The target is a surface-adhesin protein E-like domain-containing protein from Eikenella, and the sequence shown may be just one domain of it. The binder is a nanobody, placed against a site made of β-strands and nearby loops. All structures here are models, and every effect on binding is a prediction drawn from them, with nothing measured.

Target sequence: MKKVLLGVLLVLAGMTANAERMDDRWVLIGNTTEGGGVIYYDSQTITNNTVWFKIRYTSRNLPHIRTGQKFNESIAQFAISCPTRQMAEVSRVFYLRGRTIASGSSQYLKYDPITPDTIGEIAYRVVCQETERQYF

Starting nanobody: EVQLVESGGGLVQAGGSLRLFCAASGFTVGDYYMAWLRQAPGKRREWVALIEDDGFIIYADSVKDRFTISRDNAKNTVSLQMNSLKPEDTAIYFCARVIGYRYTLWGQGTQVTVSS

Folding the sequences together gives this model.
Amino acid sequence: MKKVLLGVLLVLAGMTANAERMDDRWVLIGNTTEGGGVIYYDSQTITNNTVWFKIRYTSRNLPHIRTGQKFNESIAQFAISCPTRQMAEVSRVFYLRGRTIASGSSQYLKYDPITPDTIGEIAYRVVCQETERQYF
Amino acid sequence: EVQLVESGGGLVQAGGSLRLFCAASGFTVGDYYMAWLRQAPGKRREWVALIEDDGFIIYADSVKDRFTISRDNAKNTVSLQMNSLKPEDTAIYFCARVIGYRYTLWGQGTQVTVSS
């Protein structure tokens, strides 16, 4: 019993440490168009043509999920098709002050063209630059 | 006339499963965001799952990995598969249509009771 509890505590401690380090790896890239949100990407988990974005809101008027719940942070995963310059939303997690309140995922990926001068173009450059480097 | 009718509720023991159905008439469920909500005794109605018209699905954290929302466009229905049920899942469950940021149509609800 004590050995099993010790193993569980060690796992929980590891999870706490990872959560704090995730904030250190987030690269600031801009603000939301209407303001109130700050946008980051995760520099350490770009794999399989995917990238994670974080939007954090500190304003008094927090955004709502369409279902009415307020959130102050969302983290979304996008898949990038480099040959076609398209992207799809894979998943999203919504937080309110550190608590997960909702999460979603695509039932099937819907790729749409990446519009210039958007978060999607930044995602494209970040993901597809390693592919272009490969051709060098 | 537009209408939503829920069914499939009942009494189930903790750890059990139920599948709820929402039949729509007067509109096509695949053209809208559709949601399941629930209201426990003495509590406000709370959202549990949403399916968007393009198939993106969002769950409240309290039901993630236990509940599965799905849509059948041929039957014009939305379903909620509820697994690993807990007593705190006891509530009246409602199907709703979402337009913009508003619930624009509700069903009458179906009772789910989870005994310990």
């Amino acid at each position: 019993m004590k050995k099993v509890l010790l193993g569980v505590l060690l796992v929980l401690a590891g999870m706490t440490a990872n959560a704090e380090r995730m904030d250190d790896r987030w690269v600031l890239i801009g603000n939301t168009t209407e303001g109130g949100g700050v946008i980051y990407y995760d520099s350490q988990t770009i794999t399989n043509n995917t990238v994670w974005f974080k939007i954090r809101y500190t304003s008094r008027n927090l955004p709502h999920i369409r279902t009415g719940q307020k959130f102050n942070e969302s983290i979304a995963q996008f898949a990038i098709s480099c040959p076609t310059r398209q992207m799809a939303e894979v998943s999203r997690v919504f937080y309110l002050r550190g608590r997960t309140i909702a999460s979603g995922s695509s039932q099937y990926l819907k790729y749409d063209p990446i519009t210039p001068d958007t978060i999607g173009e930044i995602a494209y450059r970040v993901v597809c630059q390693e592919t272009e480097r490969q051709y060098f | 006339e537009v209408q939503l009718v829920e069914s499939g509720g009942g009494l189930v023991q903790a750890g059990g499963s139920l599948r709820l159905f929402c039949a729509a008439s007067g509109f096509t469920v695949g053209d809208y965001y559709m949601a399941w909500l629930r209201q426990a005794p003495g509590k406000r109605r709370e959202w549990v799952a949403l399916i968007e018209d393009d198939g993106f699905i969002i769950y409240a954290d309290s039901v993630k990995d236990r509940f599965t929302i799905s849509r059948d466009n041929a039957k014009n229905t939305v379903s909620l598969q509820m697994n690993s049920l807990k007593p705190e899942d006891t509530a009246i469950y409602f199907c709703a249509r979402v337009i913009g940021y508003r619930y624009t149509l509700w069903g009458q609800g179906t009772q789910v009771t989870v005994s310990s």

Numbering runs sequentially along each chain, with no antibody numbering scheme. On the target, the site covers strand residues Glu89 to Arg92, Phe94 and Thr100 to Ser106, a loop carrying Ile65, Arg66, Thr67 and Gln69, and another carrying Gln107, Tyr108 and Lys110.

In the starting model, nanobody residues Gly55, Ile57, Tyr59 and Asp61 form main-chain hydrogen bonds with target residues Gln107, Ser105, Ser103 and Ile101, respectively, much like neighboring strands in a sheet. The nanobody's CDR1, CDR3 and framework Trp47 meet the Arg66 loop. Each variant is built on, and compared with, the working design, meaning the best one so far. Mutations are always in the nanobody.

Asp54→Ile, in CDR2, is predicted to impair binding severely. The aspartate only grazes target Tyr108, yet with isoleucine the complex can no longer be modeled reliably. So light a contact does not explain the loss, though aspartate may support the CDR2 turn or suit the charge of nearby target Lys110.

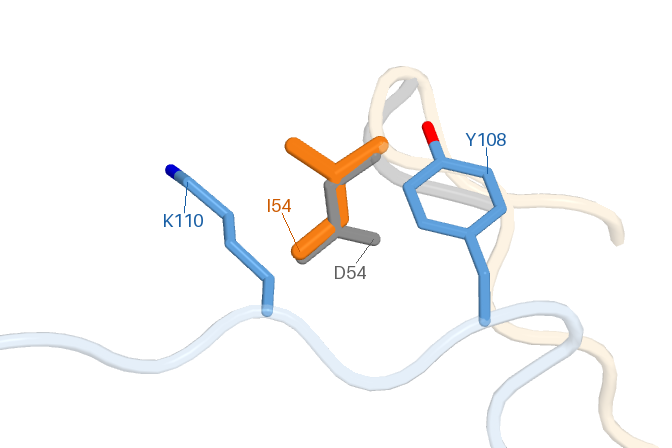
Asp54→Ile laid onto the earlier design's pose near target Tyr108 and Lys110, with the old side chain gray, the new one orange and target residues blue. Throughout, dashed lines are the polar contacts of just the one model drawn; the discussion ignores those that don't recur across predictions.

Gly55→Thr, at the next CDR2 position, ranks lower. The main-chain bond to target Gln107 survives and threonine adds contact with Tyr108 and Lys110, while the nanobody's Tyr101 loses target Ile65. The added contact does not pay off, perhaps because this turn prefers a backbone shape that glycine adopts most easily.

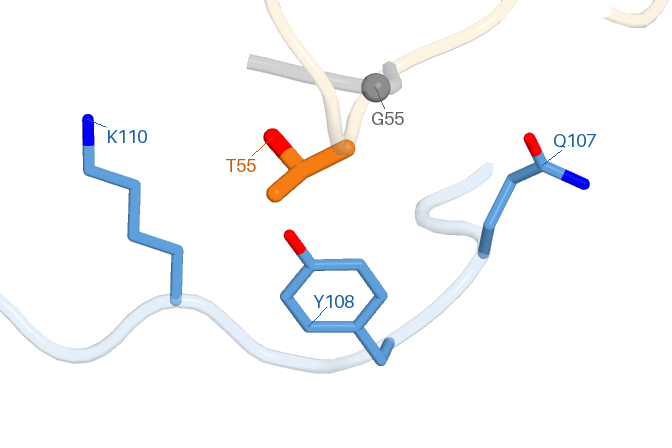
Gly55→Thr with target Gln107, Tyr108 and Lys110.

Tyr103→Asn, in CDR3, is predicted to be deleterious. The tyrosine rests against target Thr67 and hydrogen-bonds to its backbone, whereas the shorter asparagine makes no lasting contact. The bond from the nanobody's Gly100 to target Arg66 also disappears, suggesting a looser hold on this loop.

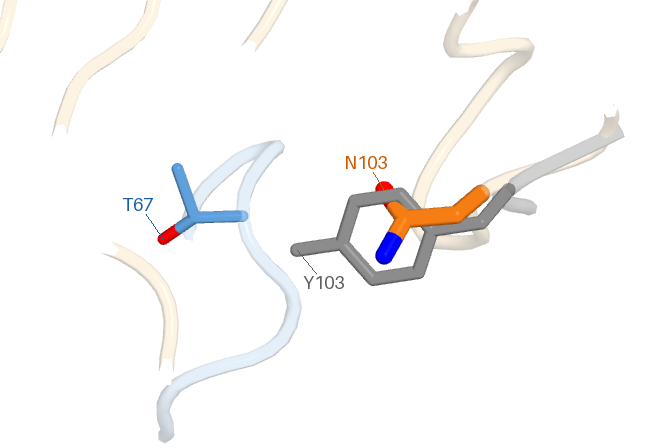
Tyr103→Asn with target Thr67.

Val98→Trp, also in CDR3, ranks far lower. Valine just brushes target Arg66, and the tryptophan variant yields no dependable binding arrangement. A plausible reading is that the large indole has no room here and displaces CDR3.

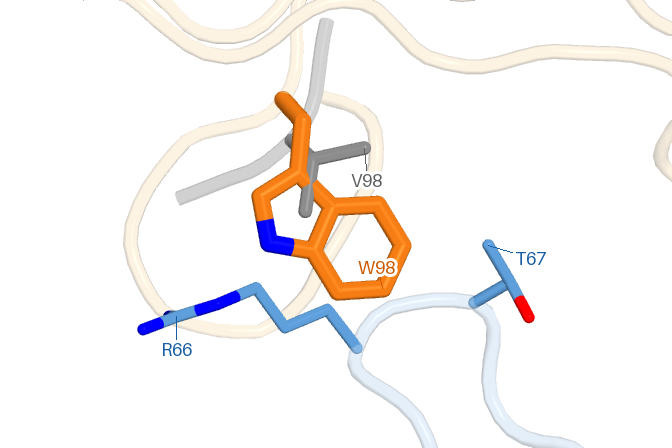
Val98→Trp with target Arg66 and Thr67.

Ile58→Ser, in CDR2, is predicted to improve binding and becomes the working design. Isoleucine lies against target Phe94 and Gly104, while serine only skims Ser103 and Gly104, and the bond between nanobody Gly55 and target Gln107 drops out. These contacts do not account for the gain. One possibility is that a β-branched side chain fits awkwardly between the paired strands.

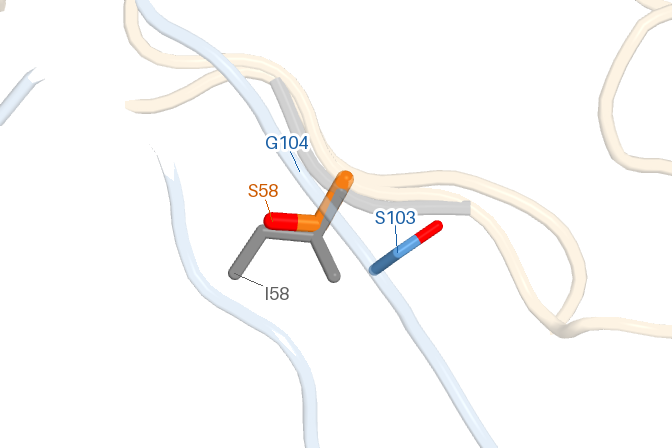
Ile58→Ser with target Ser103 and Gly104, the old binder laid onto the new pose.

Tyr101→Asp, in CDR3, is predicted to be strongly deleterious. The tyrosine ring lies against target Ile65 and Arg66. Aspartate keeps only a marginal contact with Arg66 and forms no salt bridge, so a negative charge here does not appear to make up for the ring.

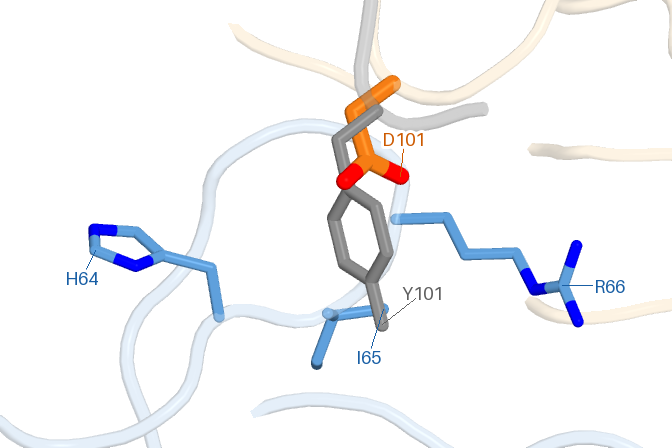
Tyr101→Asp with target His64, Ile65 and Arg66.

Tyr101→Val also ranks much lower. Valine likewise gives up target Ile65 and scarcely reaches Arg66. Since a charged and a hydrophobic replacement fare alike, the common problem may be that both are too short.

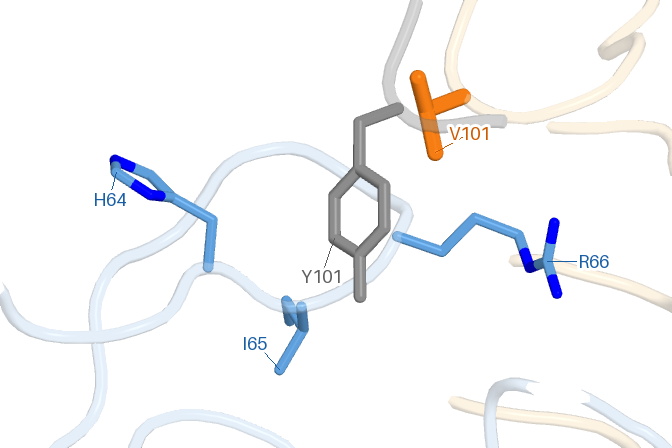
Tyr101→Val with target His64, Ile65 and Arg66.

The CDR2 pair Phe56→Trp/Ser58→Leu is predicted to be beneficial, and both mutations are carried forward. Phenylalanine spans target Glu89, Ser91, Arg92 and Gly104 to Ser106, and tryptophan covers the same patch plus Val90. Leucine regains target Phe94 and also meets Ala102 and Ser103. Elsewhere, the Gly55 bond to target Gln107 returns and the nanobody's Trp47 picks up target Ile65, while its Tyr101 loses Ile65 and its Tyr103 largely lets go of Thr67. Fuller coverage of the strands probably outweighs those losses, but neither mutation can be credited alone.

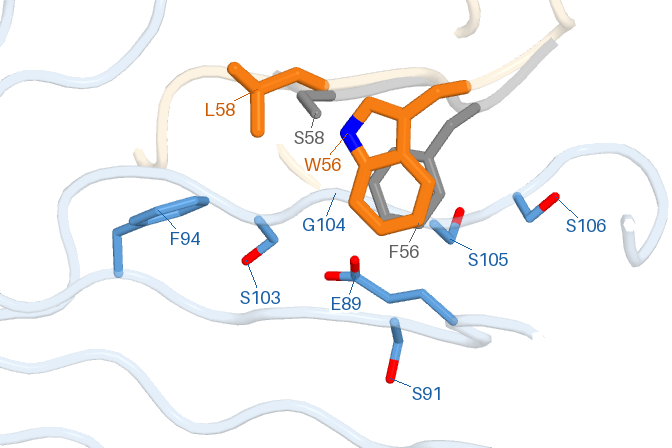
Phe56→Trp/Ser58→Leu with target Glu89, Ser91, Phe94 and Ser103 to Ser106.

Trp56→Ile is predicted to impair binding sharply. The indole's broad contact across the target strands gives way to a complex that cannot be placed with confidence. Small side chains such as those of target Ser91 and Gly104 leave a surface that a flat ring can cover, and a compact aliphatic group apparently cannot do the same job.

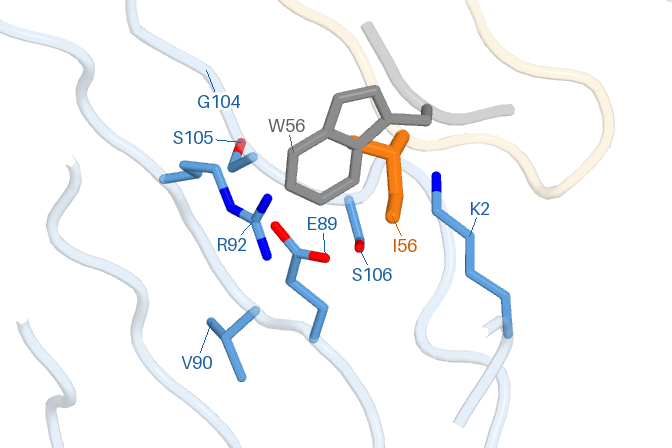
Trp56→Ile with target Lys2, Glu89, Val90, Arg92 and Gly104 to Ser106.

Gly55→Ser/Arg102→Asp, spanning CDR2 and CDR3, ranks lower. Serine keeps the main-chain bond to target Gln107 and adds contact with Tyr108, while Trp47 of the nanobody loses target Ile65. Neither residue at 102 engages the target consistently. The result echoes threonine at 55, although the charge reversal could also contribute.

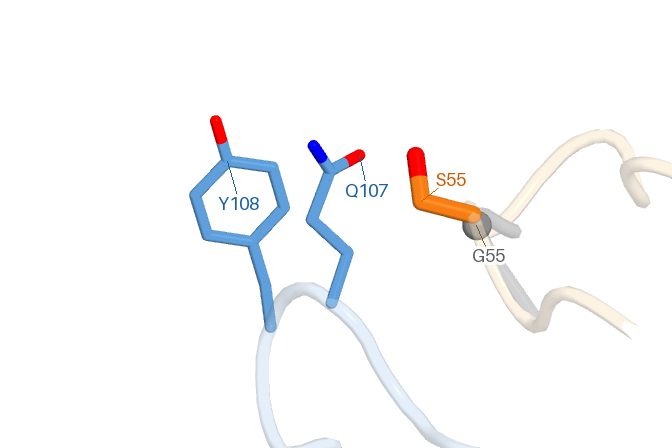
Gly55→Ser with target Gln107 and Tyr108.

Gly55→Ile is predicted to impair binding. Like threonine, isoleucine preserves the bond to target Gln107 and reaches Tyr108 and Lys110. Meanwhile the nanobody's Trp47 loses target Ile65 and its Leu58 loses Ala102. Polar and nonpolar replacements both fall behind, which suggests that a side chain here strains the turn or nudges the strand pairing.

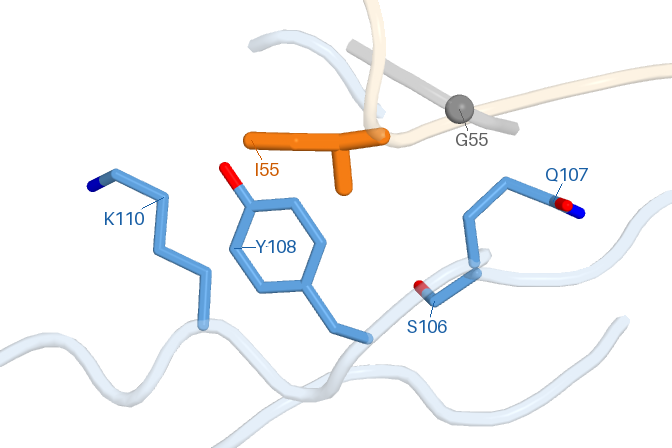
Gly55→Ile with target Ser106, Gln107, Tyr108 and Lys110.

Tyr101→Gln is predicted to be about neutral and is not adopted. The ring's contact with target Arg66 dwindles to a light touch, and Glu52 in the nanobody's CDR2 gains a salt bridge to that arginine. This is much milder than aspartate or valine, but the background differs, as Tyr101 has already lost target Ile65. That change, the new bridge or glutamine's greater length could explain the tolerance.

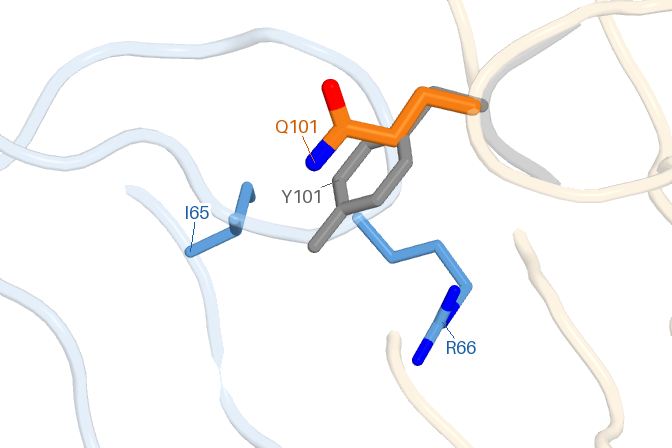
Tyr101→Gln with target Ile65 and Arg66.

Tyr33→Trp/Ile57→Tyr, in CDR1 and CDR2, ranks far lower. Tryptophan leans on target Arg66 as tyrosine did. Tyr57 keeps the main-chain bond to target Ser105 and the contact with Gln107, adding a further hydrogen bond to Ser105 and contact with Ser105 and Ser106. The Glu52 salt bridge appears too. However, nanobody residues Trp56, Leu58 and Gly100 lose target Arg92, Ala102 and Arg66, respectively. The extra bulk may unseat these established contacts, though it is unclear which mutation is responsible.

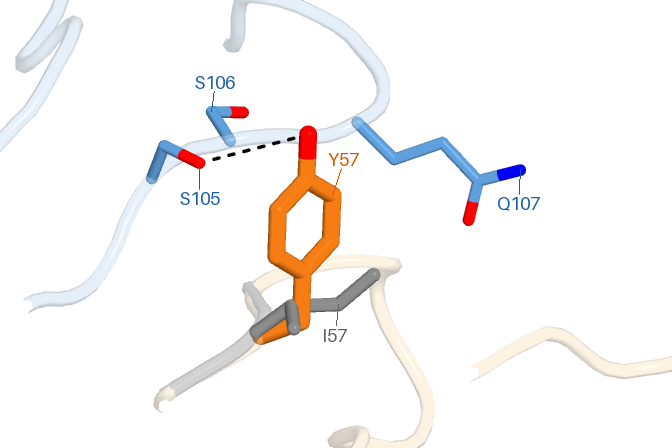
Ile57→Tyr with target Ser105, Ser106 and Gln107.

Tyr33→Thr/Tyr103→Thr leaves predicted binding roughly unchanged, and the working design stays as it is. Thr33 retains contact with target Arg66 and adds a hydrogen bond, and Glu52 again bridges to the arginine. Thr103 gives up what is by now only a faint contact with target Thr67. The nanobody's Trp47, Leu50 and Trp56 lose target Ile65, Thr67 and Val90, respectively. Gains and losses may cancel, and neither tyrosine looks indispensable in this background.

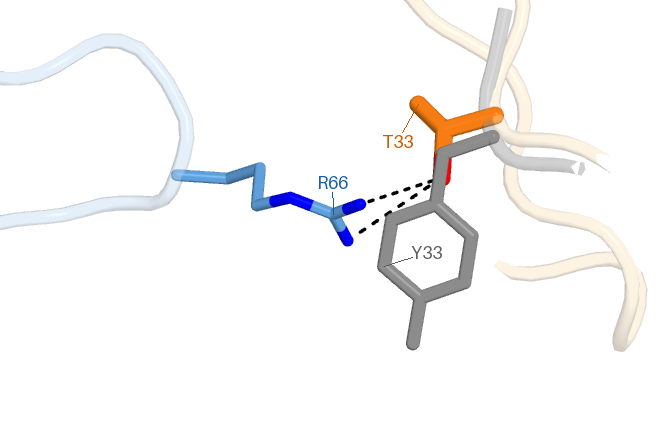
Tyr33→Thr with target Arg66.

Trp56→Lys is predicted to be highly deleterious. As with isoleucine, losing the indole that spans the target strands leaves no trustworthy model of the complex. Lysine could in principle pair with target Glu89, but the patch seems to need an aromatic face more than a complementary charge.

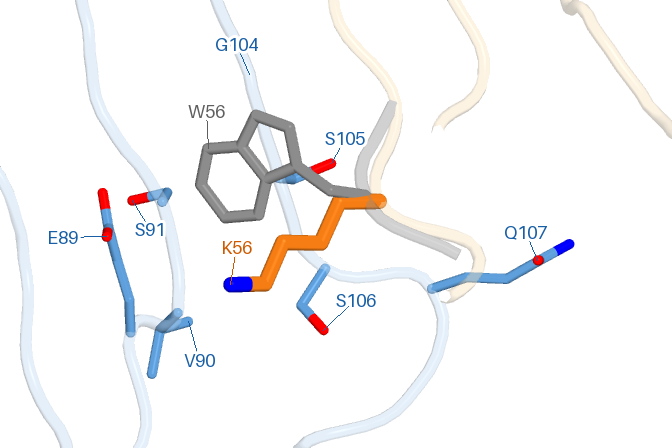
Trp56→Lys laid onto the earlier design's pose, with target Glu89 to Ser91 and Gly104 to Gln107.

Gly100→Ala, in CDR3, ranks lower. Glycine's backbone hydrogen-bonds to target Arg66, while alanine has no persistent contact, even though the nanobody's Glu52 now touches the arginine and forms its salt bridge. The added methyl group probably disfavors the loop shape that presents the backbone to Arg66.

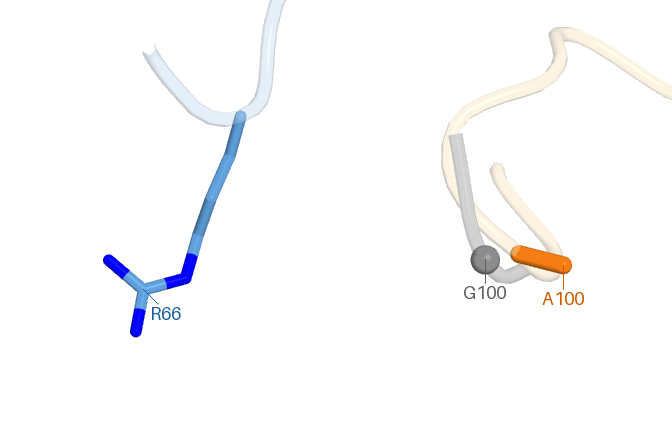
Gly100→Ala with target Arg66.

Tyr33→Asp, in CDR1, is predicted to improve binding and is kept. The ring's contact with target Arg66 is replaced by a salt bridge, and Glu52 bridges to the same arginine, while the nanobody's Trp47 loses target Ile65. The Glu52 bridge also appears in neutral and deleterious variants, so it is not enough on its own. The likelier advantage is that both carboxylates engage the arginine while the Gly100 backbone bond stays intact.

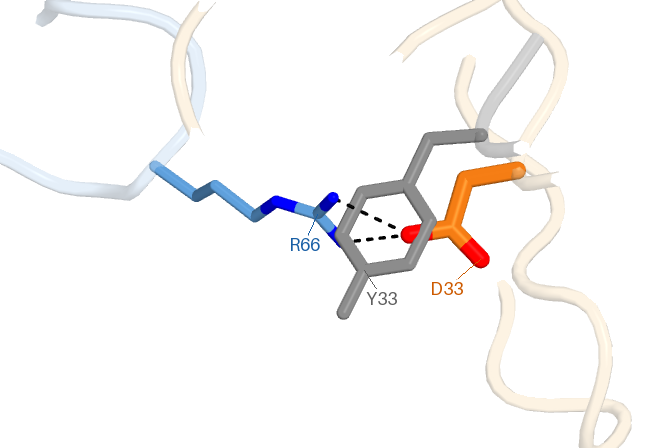
Tyr33→Asp with target Arg66.

This is the best design overall. It differs from the start by Tyr33→Asp/Phe56→Trp/Ile58→Leu, ranks far higher than the start and has a confidently predicted interface.

Final nanobody: EVQLVESGGGLVQAGGSLRLFCAASGFTVGDYDMAWLRQAPGKRREWVALIEDDGWILYADSVKDRFTISRDNAKNTVSLQMNSLKPEDTAIYFCARVIGYRYTLWGQGTQVTVSS

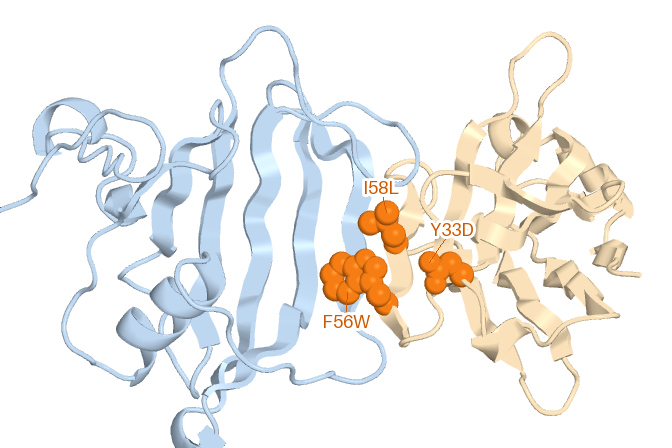
The whole final complex, with the target pale blue, the nanobody pale orange and the side chains that differ from the start as orange spheres.

The predictions favor a binder that pairs its backbone with the target from Ile101 to Gln107, here through nanobody residues 55, 57, 59 and 61. Position 56 needs a large aromatic side chain to lie across target Glu89, Ser91, Arg92 and Gly104 to Ser106. The best combination seen is tryptophan there with leucine at 58, against target Phe94 and Ala102. The nanobody's Trp47 and Leu50 stay against target Thr67, though neither is tested by mutation.

At target Arg66, the predictions favor acidic side chains at nanobody positions 33 and 52, together with the backbone bond from Gly100. Position 101 takes tyrosine, with glutamine tolerated in the later background, and Tyr103 appears to matter mainly while it holds target Thr67.

The changes to avoid, by the same predictions, are replacing Gly55 or Gly100, putting isoleucine in place of Asp54, tryptophan at 98, short side chains at 101, a nonaromatic residue at 56, and enlarging 33 and 57 together. Extra contact toward target Tyr108 and Lys110 from position 55 brings no predicted benefit.